Interviewer: The target is an N-acetyltransferase from Rothia: MHTHALSPETPADTAEIRDLLLATFETSYEADLVDALRDNPNAWEPGISLTARDTVTGALVGYVLISRCWVGSWPAYALAPLAVHPDYQGRGVGTALAGEALARAAASAQVSNAPTSLLVLGEPAYYSRFGFEGAARHGVRAVIDGIEPAALAEALQLVNLTPDYPPISGEVTWPAEYDLDQGDDL

The starting minibinder is: MSEEELKRRKGFEIARELVASGFGDFAEAIEEVLEEADESDDPEDVEVEFEYEDYSFALQVRFGFLFIKHKENDFTIVVDVADLRRR

Folding the sequences together gives this model.
């Protein structure tokens, strides 16, 4: 039986989180992104930063971050990264993390002025189980130099956290810490 | 130690005790949430609240997992439903 404990990150977790991200991804990009976002309150808050630990060993086995982005001038959530340690893959850790992060984001969307859309750049087949769908069907789009528009449109997924209301439409802007060559928003 | 770190440590101690005991004192609440989810048209809307030794828990079944949320320490224990049903 594999049991995981999910909880918000604490300052004591940050080095372990970085090590997990370095072990999970091919480059340091995701580790650098999380560390940079943590130092920017405008990007980090409101947000959801969750660790998953093995209940027997206490080992950090997974991590998910939901932080700030924007659709037009309106706040939205961005999910990045979602990481599972290579030795713990195939055990549902990523599903548990994404599901709990989504539940917390949905709960926060019931409060005035909270973001009401959650965005991800990722495989549609993986994220569809959580209710993500192509962002373009709601008039939500992104421009990133170096990425073909059709590929970007396919990867950009959205879930509406307030289903009684349509998502706010517009162009997505991520924080500068994402280091994306996105549209000029002067 | 910060208040947040103390909460995380207490939550982890509770999780270890629950796993070591095979969820014994939670067995009735777990059975209830699994049965209600199985009978519901909207299983993810089913939630069972359970108080144990002055702590409050919320139990839900989502994505094939049982989520046991410890309300006071903001800590969630996750277990695969298939593992529970092998018993």
């Amino acid at each position: 039986m594999h049991t995981h404990a999910l909880s918000p990150e604490t300052p004591a977790d940050t080095a372990e989180i970085r090590d997990l991200l370095l072990a999970t991804f091919e480059t340091s990009y995701e580790a650098d992104l999380v560390d940079a976002l943590r130092d920017n309150p405008n990007a980090w808050e409101p947000g959801i930063s969750l660790t998953a630990r093995d209940t027997v060993t206490g080992a950090l086995v997974g991590y998910v971050l939901i932080s700030r982005c924007w659709v037009g001038s309106w706040p939205a959530y961005a999910l990045a990264p979602l990481a599972v340690h290579p030795d713990y893959q195939g055990r549902g850790v990523g599903t548990a993390l994404a599901g709990e992060a989504l539940a917390r984001a949905a709960a926060s969307a019931q409060v005035s002025n909270a973001p009401t859309s959650l965005l991800v750049l990722g495989e549609p087949a993986y994220y569809s189980r959580f209710g993500f769908e192509g962002a373009a069907r709601h008039g939500v789009r992104a421009v990133i130099d170096g990425i073909e528009p059709a590929a970007l449109a396919e990867a950009l997924q959205l879930v509406n956290l307030t289903p009684d209301y349509p998502p706010i439409s517009g162009e997505v802007t991520w924080p500068a810490e994402y280091d994306l060559d996105q549209g000029d928003d002067l | 130690m910060s208040e947040e770190e103390l909460k995380r440590r207490k939550g982890f101690e509770i999780a270890r005790e629950l796993v070591a005991s095979g969820f014994g004192d939670f067995a009735e609440a777990i059975e209830e949430v699994l049965e209600e989810a199985d009978e519901s048209d909207d299983p993810e809307d089913v939630e069972v609240e359970f108080e144990y030794e002055d702590y409050s828990f919320a139990l839900q079944v989502r994505f094939g997992f049982l989520f046991i949320k410890h309300k006071e320490n903001d800590f969630t224990i996750v277990v695969d439903v298939a593992d529970l049903r092998r018993r």

Designer: All structures and binding outcomes here are computed, and none is measured.

Interviewer: Is the binder's Glu5Ser mutant predicted to bind worse than the starting design?

Designer: Glu5, in helix 1, rests against target Thr10. Yes, it is predicted to be worse, so the starting design remains the parent, our best so far. Serine makes no lasting contact, probably because it is too short.

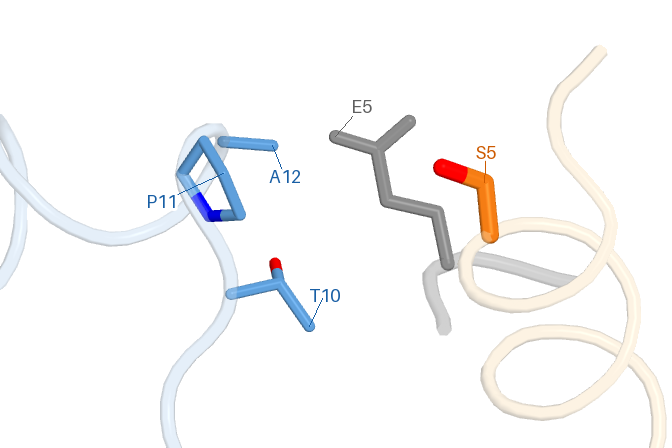
Glu5Ser near target Thr10 and Ala12, with the old side chain gray, the new one orange and target residues blue. Here and below, any dashes link polar atoms that lie close in one sampled model; the discussion ignores those that don't recur across predictions.

Interviewer: Is Phe65Asn expected to increase affinity?

Designer: Phe65, in strand 3, lies against target Gly92 and Thr95. No, a decrease is expected. Asparagine only grazes that patch. Glycine leaves a shallow surface that a broad ring probably covers better than a small polar amide.

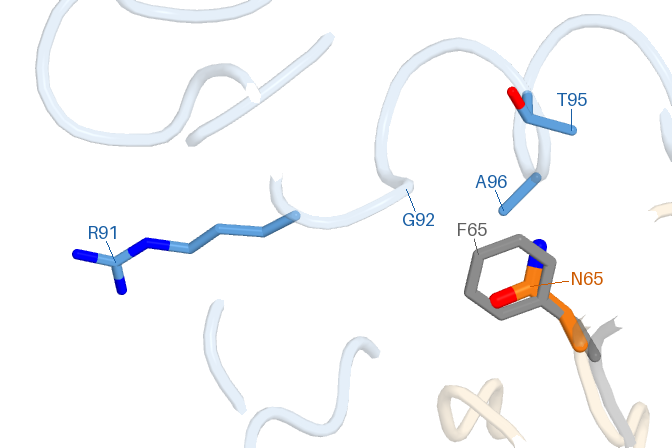
Phe65Asn beside target Gly92, Thr95 and Ala96.

Interviewer: To decide what to keep, should we expect Phe63Leu to bind worse than the parent?

Designer: Phe63 reaches from a loop to target Thr95, Gly99 and Phe130. No, predicted binding is about the same, and we keep phenylalanine. Leucine retains target Thr95 and Phe130, while binder Arg62 gains a salt bridge to target Glu100. An aromatic ring may be dispensable here.

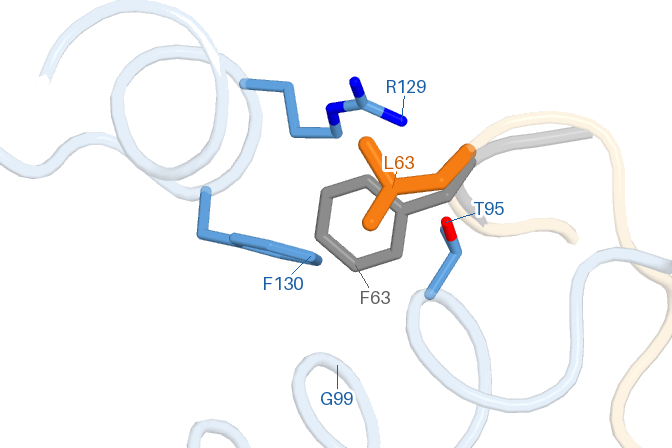
Phe63Leu near target Thr95, Gly99 and Phe130.

Interviewer: My colleague thinks Phe67Tyr is predicted to bind more poorly. Is that true?

Designer: Phe67, in strand 3, touches Ala96 and Glu100 on a target helix. No, the mutant is predicted to bind more strongly, and it becomes the parent. Tyrosine keeps both contacts and hydrogen-bonds to the target's Ala96 backbone, while binder Phe65 also gains contact with that alanine. The hydroxyl probably adds a polar anchor without sacrificing the ring's fit.

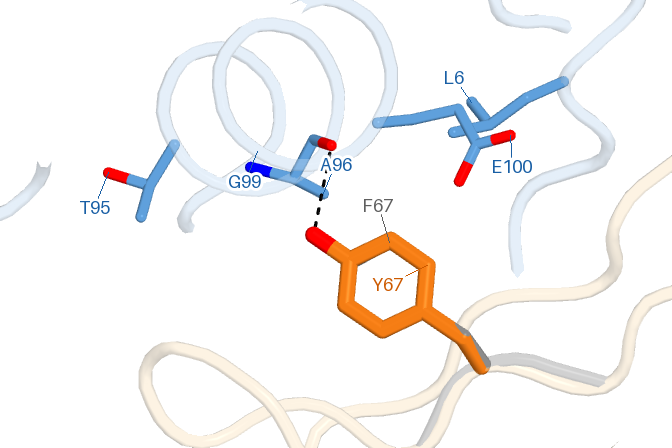
Phe67Tyr beside target Ala96 and Glu100.

Interviewer: Does Glu5His/Phe12Tyr/Phe63Ile hurt or help?

Designer: In the parent, Glu5 hydrogen-bonds to target Thr10, Phe12 in helix 1 covers target Thr55 and Gly58, and Phe63 meets target Gly99 and Phe130. It hurts predicted binding badly. His5 and Tyr12 both disengage, although Ile63 touches target Thr95 and Phe130, and binder Thr76 gains a hydrogen bond to target Glu100. A loosened helix 1 is plausible, but no single replacement can be blamed.

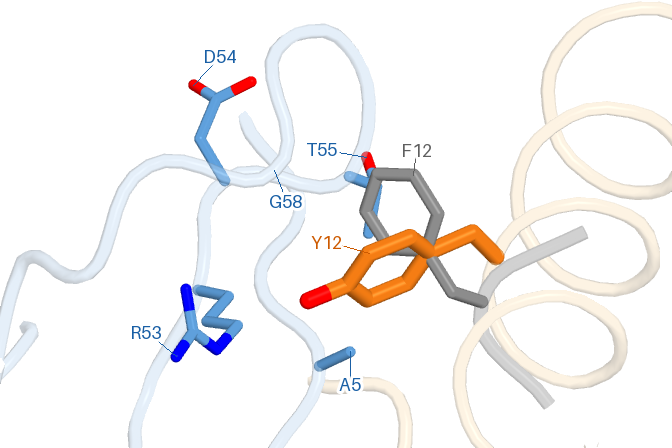
Phe12Tyr near target Ala5, Thr55 and Gly58.

Interviewer: Is Glu31Lys/Glu39Lys/Asp42Asn predicted to be worse at binding than the parent?

Designer: The glutamates sit in helix 2 and the aspartate in a loop, none in stable contact with the target. No, it is computed to be equivalent, and the parent stays. The new residues don't engage the target either, which may explain why so large a charge shift matters little.

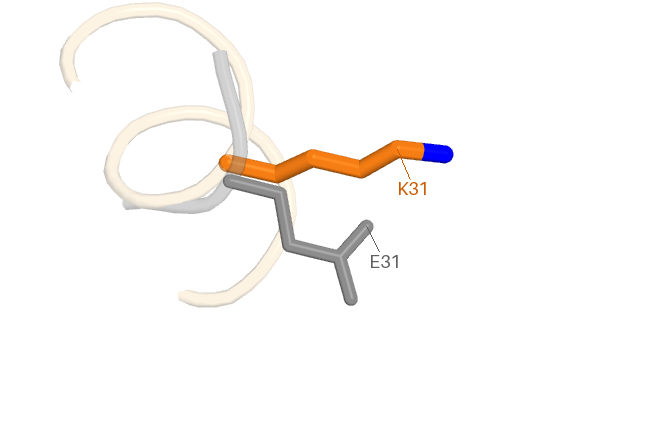
Glu31Lys, with no target residue close enough to draw.

Interviewer: Would you expect higher affinity from Phe12Gln/Phe75Leu/Thr76Pro?

Designer: Phe12 covers target Thr55 and Gly58. In strand 4, Phe75 brushes target Leu6 and Ser7, and Thr76 pairs backbone to backbone with that leucine. No, a large decrease is expected. Gln12 loses contact, Leu75 meets target Pro8, and Pro76 keeps a backbone bond while touching target Leu6 and Glu100. Binder Tyr67 loses that glutamate, and binder Asp74 leaves target Pro8 and approaches the glutamate's like charge. Both the missing Phe12 ring and a disturbed strand could contribute.

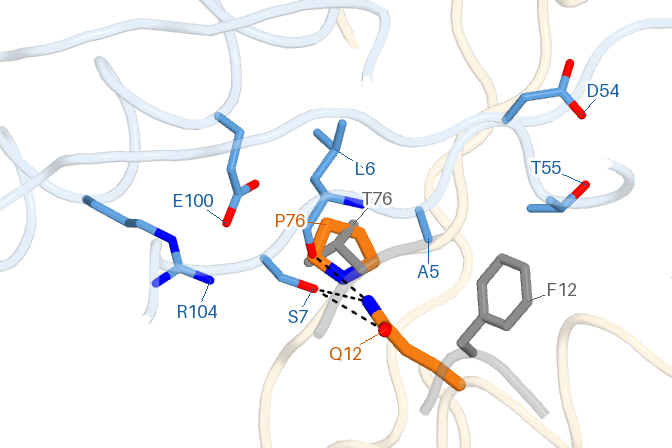
Thr76Pro and Phe12Gln with target Leu6, Thr55 and Glu100.

Interviewer: In choosing what to keep, should we expect Val79Arg/Asp83Phe/Arg87Val to bind worse?

Designer: All three original residues, from strand 4 to the binder's tail, touch target Met1. Yes, it is modelled as worse than the parent. Arg79 hydrogen-bonds to target Thr3, Phe83 meets target His2, and Val87 has no stable partner. Giving up the packing around the methionine may outweigh those gains.

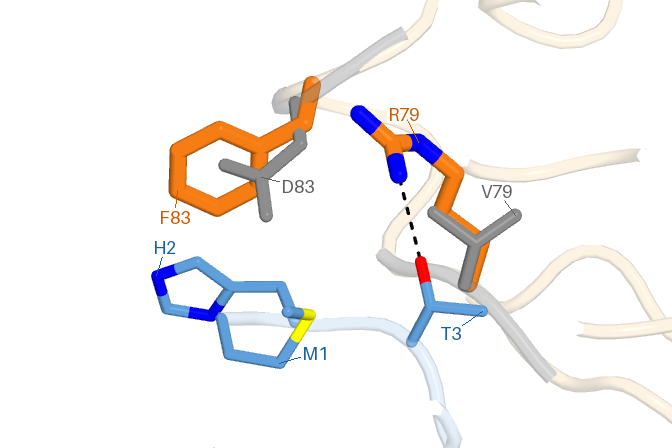
Val79Arg and Asp83Phe beside target Met1, His2 and Thr3.

Interviewer: Is my colleague correct that Arg8Gln/Lys69Arg/Thr76Ala is expected to bind more poorly?

Designer: Arg8, in helix 1, hydrogen-bonds to target Thr10 and pairs with target Asp13, but sits near the target's positive Arg53. Lys69, in strand 3, forms a salt bridge with target Glu100, and Thr76 bonds to target Leu6. No, stronger binding is predicted, and this becomes the parent. Gln8 touches the threonine and hydrogen-bonds to the aspartate, Arg69 keeps the salt bridge, and Ala76 keeps the backbone bond. Relief from charge repulsion may help, though the replacements aren't tested separately.

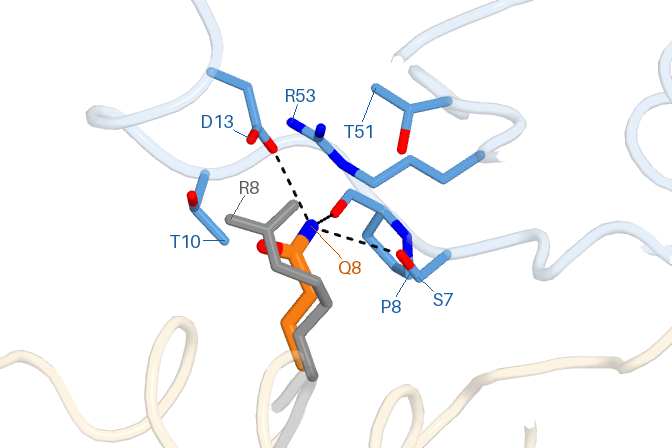
Arg8Gln near target Thr10, Asp13 and Arg53.

Interviewer: Say whether Glu5Gln/Ala15Leu/Phe63Tyr hurts or helps.

Designer: Glu5 touches target Thr10 and bonds to the target's Ala12 backbone. Ala15, in helix 1, skims target Ala5 and Thr55, and Phe63 meets target Gly99 and Phe130. It is predicted to hurt. Tyr63 keeps those partners, but neither Gln5 nor Leu15 holds a contact. Binder Gln8 loses target Thr10 and Asp13, and binder Phe12 loses target Thr55, suggesting that helix 1 sits less well.

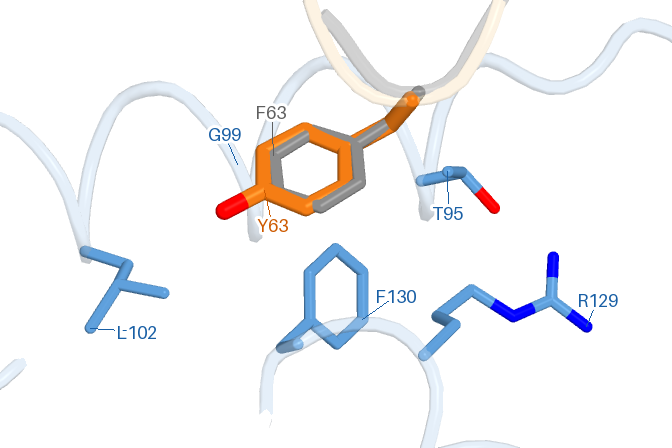
Phe63Tyr near target Gly99 and Phe130.

Interviewer: Is Glu5Asp modelled as worse than the parent?

Designer: Glu5 has those same contacts with target Thr10 and Ala12. Yes, predicted binding is worse. Aspartate hydrogen-bonds to the threonine but misses the alanine's backbone. The charge is unchanged, so shorter reach may be the cost in this parent.

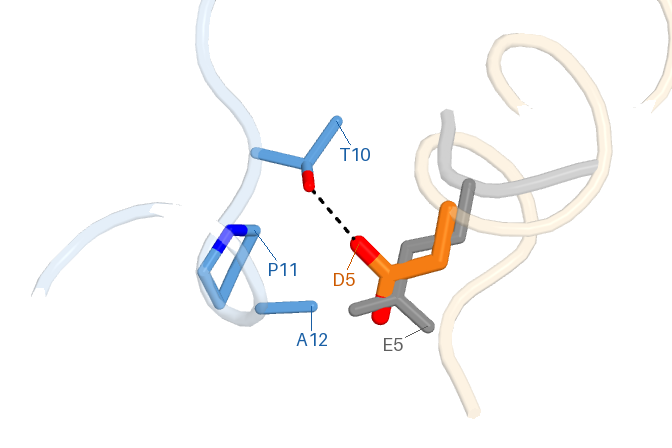
Glu5Asp beside target Thr10, Pro11 and Ala12.

Interviewer: Is Val78Thr expected to raise affinity?

Designer: Val78, in strand 4, pairs its backbone with target His4 and nestles against target His4, Leu6 and Ala96. No change is expected, so valine stays. Threonine keeps all but the packing against the histidine, and binder Arg87 gains contact with target Met1. The similar branched shape probably suffices.

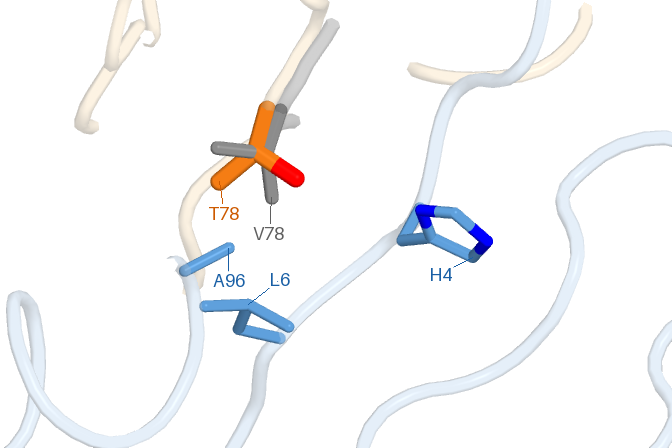
Val78Thr among target His4, Leu6 and Ala96.

Interviewer: As we decide which to keep, is Leu18Ile expected to bind worse than the parent?

Designer: Leu18, in helix 1, has no persistent target contact. No, it is predicted to bind better, and it becomes the parent. Isoleucine has none either, so the contacts don't explain the gain.

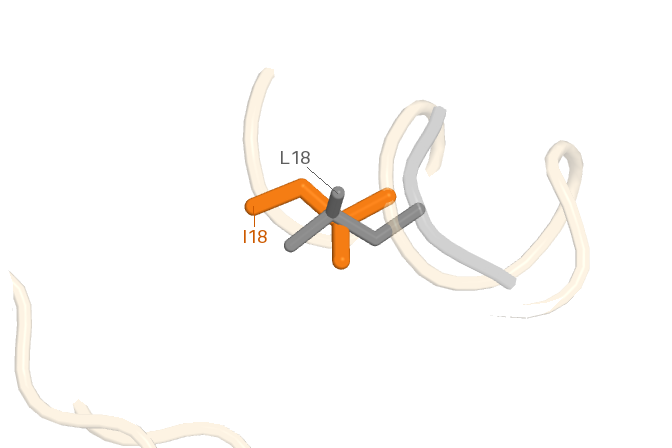
Leu18Ile, with no target residue near enough to show.

Interviewer: My colleague suspects Glu5Asp weakens predicted binding in this parent. What is your opinion?

Designer: Glu5 here lies against target Thr10 and Ala12, bonding to the latter's backbone. Computed binding is comparable, and glutamate stays. Aspartate now hydrogen-bonds to both, and binder Glu4 picks up the threonine. Keeping the backbone bond may be why the shorter side chain is tolerated this time.

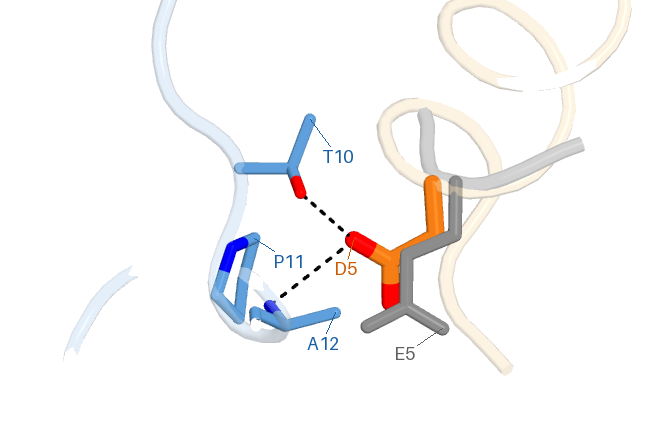
Glu5Asp near target Thr10 and Ala12.

Interviewer: Does Ala15Ile help or hurt?

Designer: Ala15 only grazes target Ala5. The replacement hurts greatly in the prediction. Isoleucine gains contact with target Ala5 and Thr55, but binder Phe12 loses target Thr55 and Gly58, and binder Glu5 loses its bond to target Ala12. The added bulk probably props helix 1 away from its other partners.

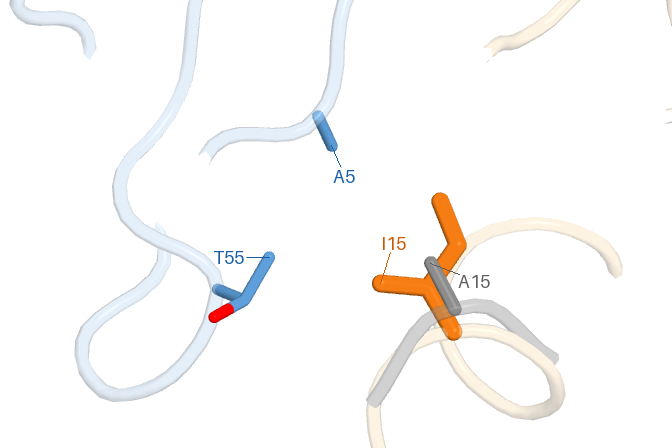
Ala15Ile beside target Ala5 and Thr55.

Interviewer: Is Val78Thr computed to be worse at binding than the present parent?

Designer: Val78 still contacts target His4, Leu6 and Ala96. No, it is again predicted to be equivalent, and valine stays. Threonine loses the packing against the histidine but keeps the backbone pairing, which may matter more.

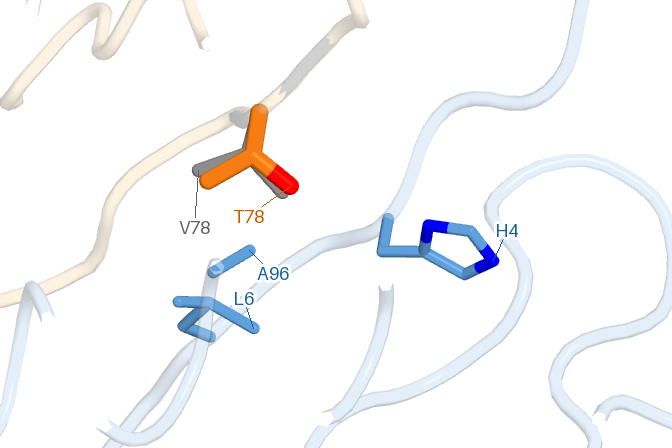
Val78Thr with target His4, Leu6 and Ala96.

Interviewer: Which design is best overall?

Designer: The one carrying Arg8Gln/Leu18Ile/Phe67Tyr/Lys69Arg/Thr76Ala, which is predicted to bind far better than the start, with a confidently modelled interface. Its sequence is: MSEEELKQRKGFEIAREIVASGFGDFAEAIEEVLEEADESDDPEDVEVEFEYEDYSFALQVRFGFLYIRHKENDFAIVVDVADLRRR

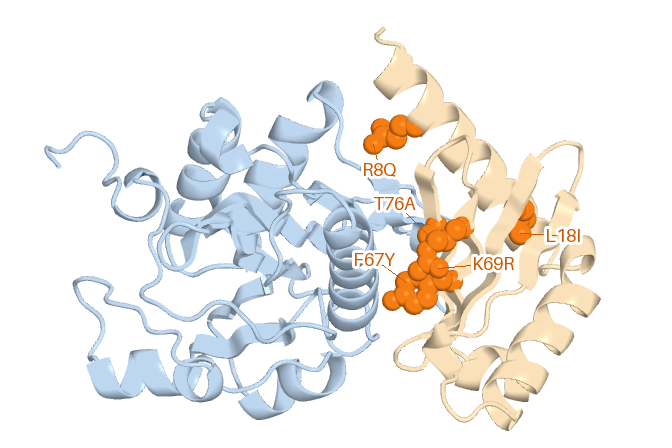
The final complex, with the target pale blue, the binder pale orange and side chains that differ from the start as orange spheres.

Interviewer: What does this target want from a binder?

Designer: The predictions favor a strand whose positions 76 and 78 pair with the backbone of target Leu6 and His4. Alanine serves at 76, and valine or threonine at 78. Along the target surface from Gly92 to Glu100, they favor phenylalanine at binder position 65, a hydrogen-bonding tyrosine at 67, and phenylalanine or leucine at 63. Binder Arg69 and Asp74 supply salt bridges to target Glu100 and Arg104, while binder Val79 and Asp83 flank target Met1.

On the binder's helix 1, they favor an acidic residue at 5 that reaches the target's Ala12 backbone, phenylalanine at 12 against target Thr55, a small residue at 15 and isoleucine at 18. Neutral glutamine appears to suit position 8, though that evidence comes from a combined mutant. They disfavor bulk at 15, serine at 5, asparagine at 65, and combinations that pull binder Phe12 off the target or uncover its Met1.